# Side-chain changes in a minibinder against a RelE/ParE family toxin

The binder covers a surface of a bacterial type II toxin-antitoxin system RelE/ParE family toxin where helices, strand residues and the C-terminal loop meet. Aromatic and aliphatic side chains lie there among charged ones, many of them glutamates. The binder is a helical protein of 82 residues that engages this surface through its first two helices.

Target sequence: MPETRVIFFQDDRGEVPVLKWLNKLLKQDRKGYANCIARIEQLAEYGFELRRPAADFLRDGIYELRAKHIRVQYRILYFFHGQNVVILAHAIIKEDNQVPEREIDLALTYKNLFILNSEVHTYIESEEETDEEN

Starting binder sequence: EIARAARRLRLLARLVKLAASHASKNGNEKIAEDVLDFFLEVAREKLGPNFPELQKELEKVSKPSSRVKVAEAFEKLFEAAQ

All structures and changes in binding described here are computed predictions, not measurements. Each mutant is built on and compared with the incumbent, the best design so far, and its changes are kept only where stated.

## A23N + F38M

Binder Ala23 grazes target Asn23, while Phe38, on binder helix 2, rests against target Arg30, Tyr33, Ala34 and Ile37. The mutant is predicted to bind far worse. No reliable complex emerges; loss of the aromatic ring is a plausible cause, though A23N may contribute.

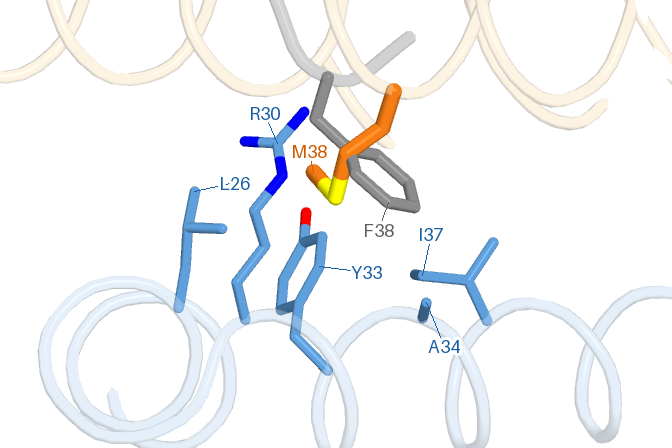
F38M, overlaid on the incumbent's pose, with the old side chain in gray, the new one in orange and target residues, including Arg30, Tyr33 and Ile37, in blue. Only one of the repeated predictions is pictured each time, with dashes for its possible hydrogen bonds; the discussion ignores those that don't recur across predictions.

## A5I + D34E + D37E

Binder Ala5 has no stable target contact, Asp34 lies against target Leu26, and Asp37 brushes target Arg30. Together the changes are predicted to be harmless, with no clear benefit. Both glutamates preserve the charge and contacts of the aspartates, which probably explains the tolerance, although binder Phe39 loses target Ile37.

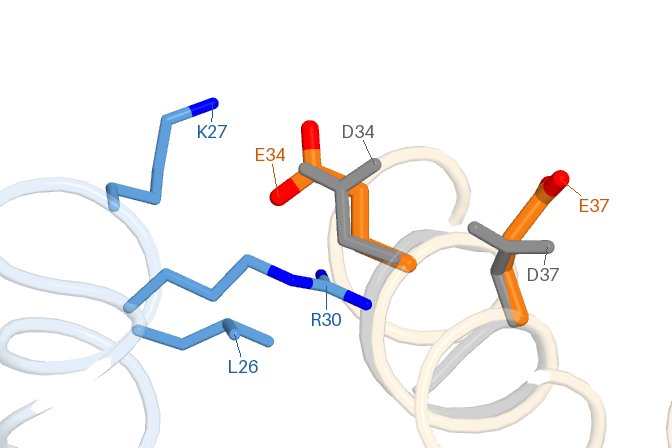
D34E and D37E beside target Leu26, Lys27 and Arg30.

## L11Y + L12F + L18Q

On binder helix 1, Leu11 meets target Glu41 and Ala44, Leu12 skims target Glu41, and Leu18 covers target Phe8, Tyr123, Ile124 and Glu125. This mutant underperforms severely in silico and cannot be placed with confidence. The larger rings may crowd the interface, or glutamine may suit the aromatic patch poorly.

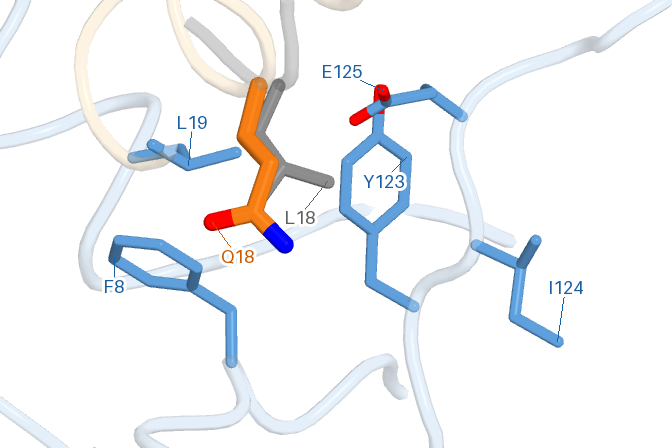
L18Q near target Phe8, Tyr123, Ile124 and Glu125.

## N26S + I31S + F39L

Binder Asn26 lightly touches target Glu15, Ile31 contacts target Asn23, and Phe39 contacts target Ile37. Predicted binding is far worse, and the pose is uncertain. All three side chains shrink, which could remove packing against the target or within the binder.

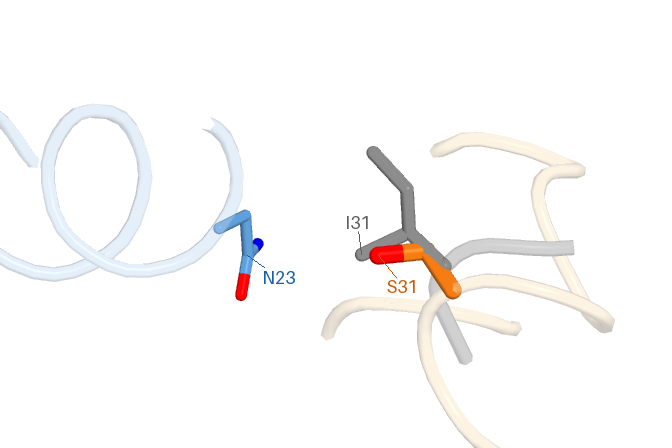
I31S, overlaid on the incumbent's pose, beside target Asn23.

## R14A + H22K + V68I

Binder Arg14 hydrogen-bonds to the backbone of target Val6, near the like-charged target Arg5. Binder His22 nestles against target Val16, Leu19, Lys20 and Tyr123, with hydrogen bonds to target Glu15 and Asn23 and a backbone hydrogen bond with Tyr123. Binder Val68 has no regular partner on the target. The combination is predicted to be very harmful. No dependable pose results, but the changes at 14 and 22 are the likelier causes because both alter interface residues.

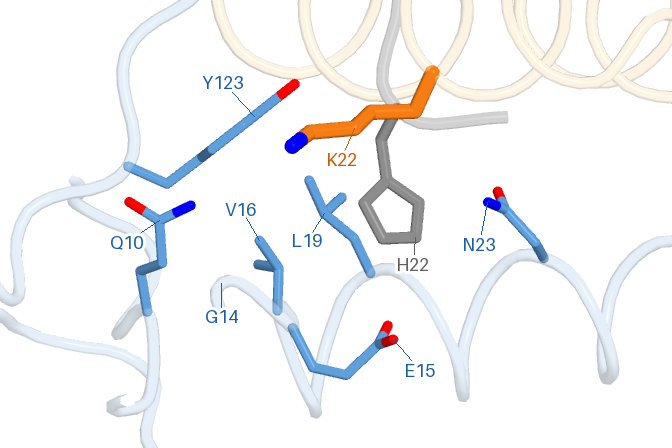
H22K, overlaid on the incumbent's pose, among target Glu15, Val16, Leu19, Asn23 and Tyr123.

## R14W + H22F + D34V

Aromatic residues replace binder Arg14, at the target Val6 backbone, and His22, beside target Leu19 and Tyr123, while valine replaces Asp34 over target Leu26. The mutant underperforms by a wide margin in silico. Its placement is unresolved, and added hydrophobic bulk apparently does not substitute for the original shapes and polar groups.

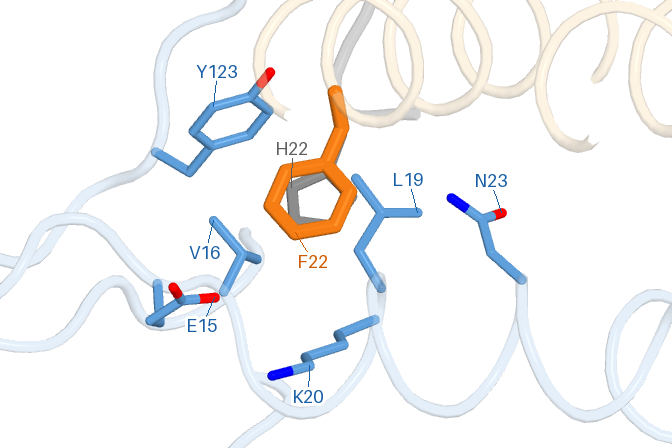
H22F among target Val16, Leu19, Lys20 and Tyr123.

## R7H + K25Y + F38W

Binder Arg7 leans on target Glu3, Lys25 grazes target Tyr123 and Ser126, and Phe38 occupies the patch around target Tyr33. The mutant is predicted to bind worse. Tryptophan may be too large for that patch, but without a trustworthy pose the cause remains open.

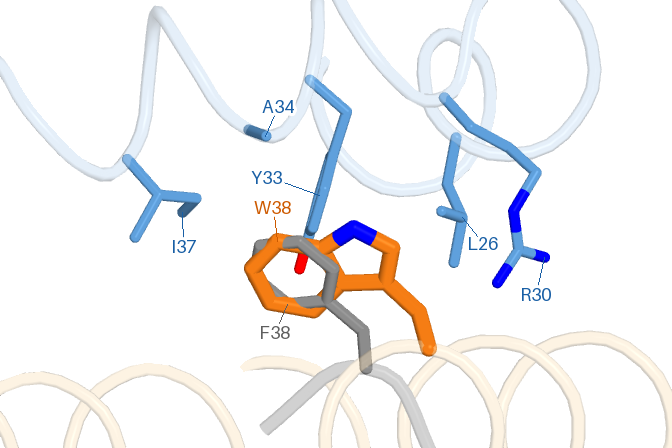
F38W beside target Arg30, Tyr33, Ala34 and Ile37.

## L11I + E41D

Binder Leu11 sits against target Glu41 and Ala44, and the binder's own Glu41, on helix 2, forms a salt bridge with target Arg30. The mutant outperforms the incumbent in silico, and both changes are carried forward.

Binder Ile11 keeps both partners and adds target Glu3, while Asp41 retains the salt bridge. Binder Arg7 and Arg8 gain salt bridges with target Glu45, and binder Arg4 hydrogen-bonds to target Tyr46. Binder Arg7, Lys17 and Phe39 lose their packing against target Glu3, Glu125 and Ile37, respectively. These conservative changes may seat helix 1 better against the acidic surface, though neither is tested alone.

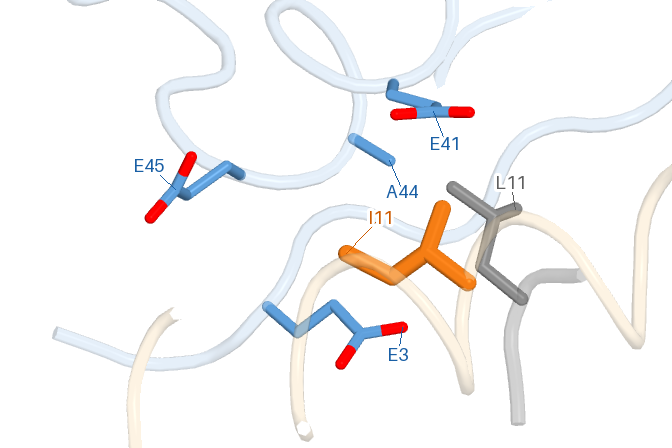
L11I beside target Glu3, Glu41, Ala44 and Glu45.

## E72R + A81M + Q82E

Binder Glu72 and Ala81, on helix 4, and the terminal Gln82 all lack persistent target contacts. This mutant is predicted to bind better and becomes the incumbent, with all three changes.

Binder Arg72 forms a salt bridge with target Glu128, whereas Met81 and Glu82 remain without partners. Binder Lys17 again lies against target Glu125, and binder Arg4 loses target Glu45 and Tyr46. Reversing a negative charge near the acidic C-terminal loop is the most direct explanation, but its effect is not isolated.

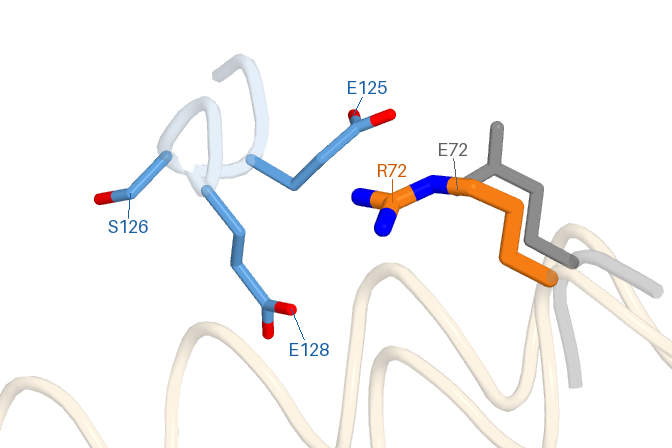
E72R near target Glu125, Ser126 and Glu128.

## R10E + K17L + F38Y

Binder Arg10 and Lys17 form salt bridges with target Glu3 and Glu125, respectively, and Phe38 spans target Arg30, Tyr33, Ala34 and Ile37. The changes are predicted to be highly harmful. Both bridges disappear, Tyr38 keeps only target Tyr33 and Ala34, and binder Arg14 loses its bond to target Val6. Lost charge pairing and a poorly accommodated hydroxyl may both contribute.

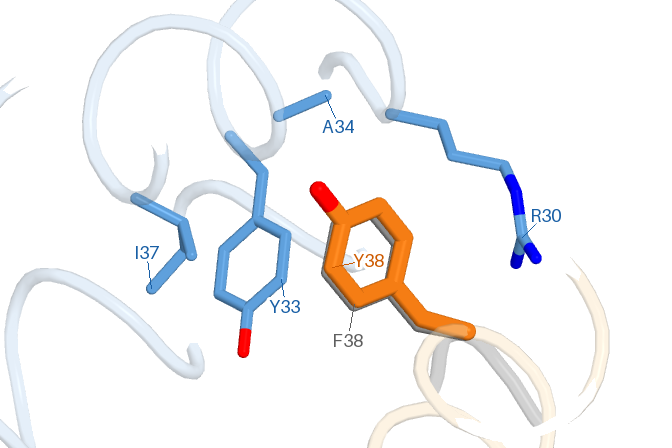
F38Y with target Arg30, Tyr33, Ala34 and Ile37.

## R4H + L18N

Binder Arg4 now has no stable contact, while Leu18 lies on target Phe8, Tyr123 and Glu125 and shares a backbone hydrogen bond with Tyr123. In silico, the mutant underperforms. His4 only brushes target Glu45, and Asn18 loses the hydrogen bond and scarcely reaches leucine's partners. The polar amide probably covers the aromatic patch less well in this setting.

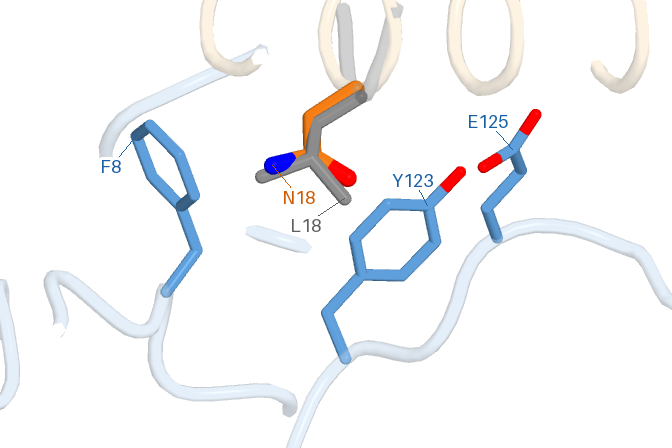
L18N beside target Phe8, Tyr123 and Glu125.

## K17D + F38I + V68I

Binder Lys17 pairs with target Glu125, Phe38 reaches from target Arg30 to Ile37, and Val68 makes no lasting target contact. The mutant is predicted to bind much worse. Asp17 places a negative charge beside target Glu125, and Ile38 gains target Leu26 but loses Ile37. The backbone hydrogen bonds involving binder Arg14 and His22 also vanish. Repulsion and altered packing are both likely contributors.

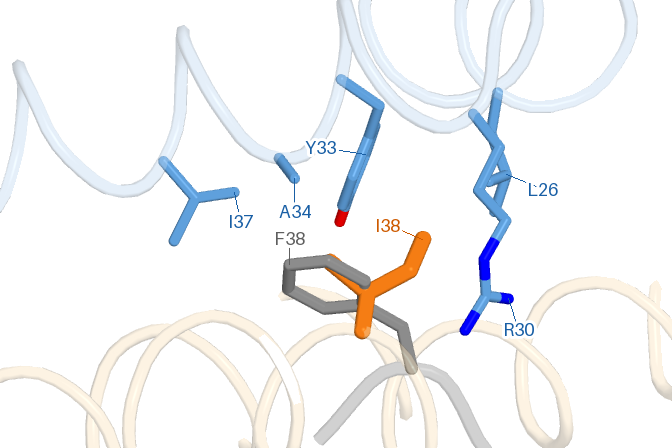
F38I among target Leu26, Arg30, Tyr33, Ala34 and Ile37.

## K17L + L18N

Binder Lys17 and Leu18 both contact target Glu125, and Leu18 also covers target Phe8 and Tyr123. Replacing the pair is predicted to be harmful. Asn18 still meets both rings, but Leu17 cannot form the salt bridge, and binder Arg14 disengages from target Arg5 and Val6. Helix 1 thus appears less well anchored to both loop and strand.

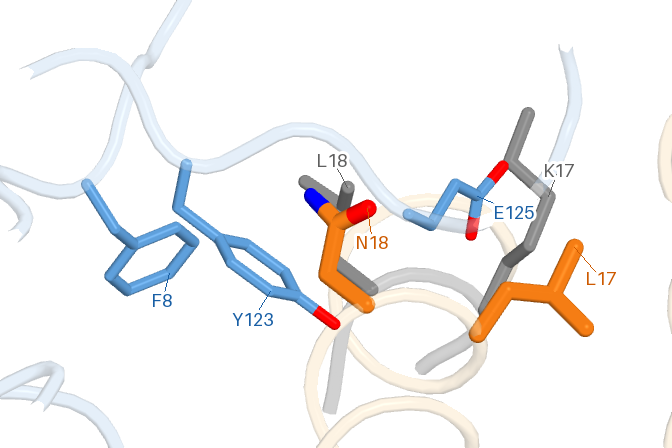
K17L and L18N with target Phe8, Tyr123 and Glu125.

## R10N + L15W

Binder Arg10 bridges to target Glu3, and Leu15 fits against target Phe8 and Ile40. The mutant underperforms greatly in silico and yields no credible pose. Asparagine removes the charge and tryptophan may overfill a leucine-sized space; either could be responsible.

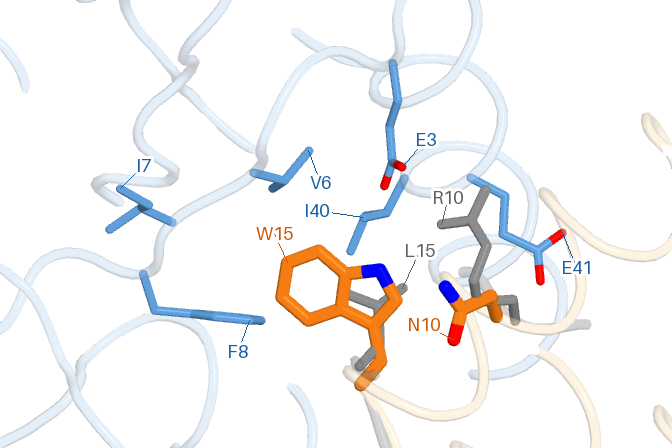
R10N and L15W near target Glu3, Phe8 and Ile40.

## H22M + K69Y

Binder His22 contacts target Val16, Leu19 and Tyr123, with a backbone hydrogen bond to the last, while Lys69 just reaches target Glu128 and Asp131. Binding is predicted to be far worse. Met22 retains the packing and adds target Lys20 but lacks the hydrogen bond, and Tyr69 has no stable contact. Packing alone may be insufficient at position 22, although removing a positive charge near the acidic loop could also matter.

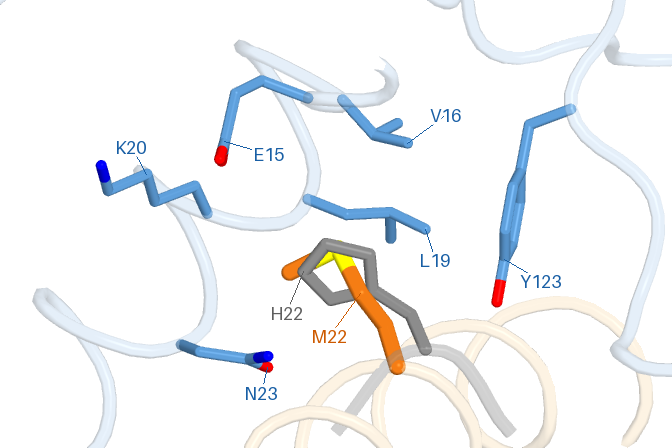
H22M among target Val16, Leu19, Lys20 and Tyr123.

## L18N + A19G + D34L

Binder Leu18 rests on target Phe8, Tyr123 and Glu125, Ala19 skims target Leu19, and Asp34 contacts target Leu26. The set is predicted to be harmless but no improvement, so the incumbent stays.

Asn18 contacts both target rings, and Leu34 keeps target Leu26, now joined by binder Val35. Binder Ser21 gains a hydrogen bond to target Tyr123, His22 shifts its packing from target Tyr123 to Lys20, and Arg14 loses its bond to target Val6. Because the other L18N mutants underperform in silico, A19G or D34L may compensate here, or the accompanying changes may account for those earlier losses.

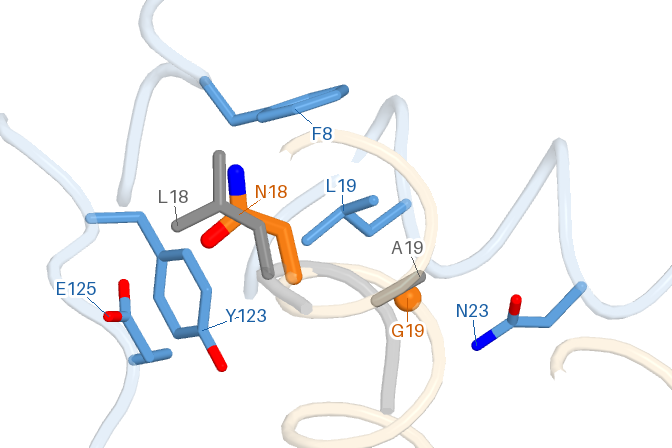
L18N and A19G near target Phe8, Leu19, Asn23 and Tyr123.

## L11I + E41D + E72R + A81M + Q82E

The best design overall carries these five changes. It has a confidently modelled interface and is predicted to bind far better than the starting binder.

Final binder sequence: EIARAARRLRILARLVKLAASHASKNGNEKIAEDVLDFFLDVAREKLGPNFPELQKELEKVSKPSSRVKVARAFEKLFEAME

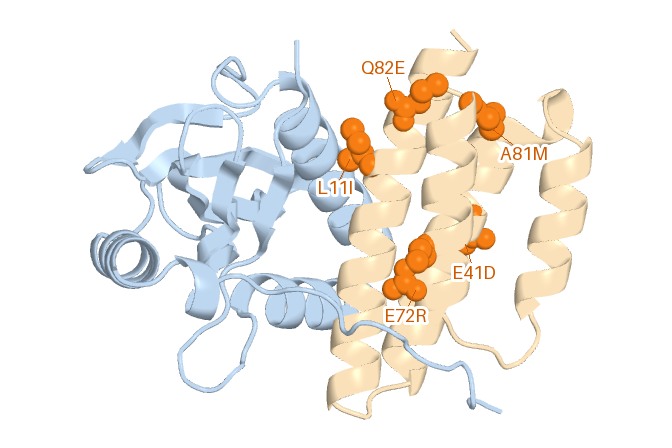
The final complex, with the target in pale blue, the binder in pale orange and side chains that differ from the start as orange spheres.

## What the predictions favor

The predictions favor a hydrophobic center with closely matched shapes: binder Leu15 against target Phe8 and Ile40, Leu18 against target Phe8 and Tyr123, and Phe38 against target Tyr33, Ala34 and Ile37. Binder Ile11 extends the packing to target Ala44, and Ile31 to target Asn23 and Lys27. Binder Arg14 and His22 add hydrogen bonds to target Val6 and Tyr123.

Around this center, complementary charges are preferred. Binder Arg8, Arg10, Lys17 and Arg72 pair with target Glu45, Glu3, Glu125 and Glu128, respectively, and binder Asp41 pairs with target Arg30.

Because every mutant combines changes, preferences at single positions are inferences. Binder position 34 appears permissive, and position 18 accepts asparagine in one combination only. The predictions argue against replacing binder Phe38 or His22, placing bulky aromatics at positions 11, 12 or 15, and removing or reversing the positive charges at 10 and 17.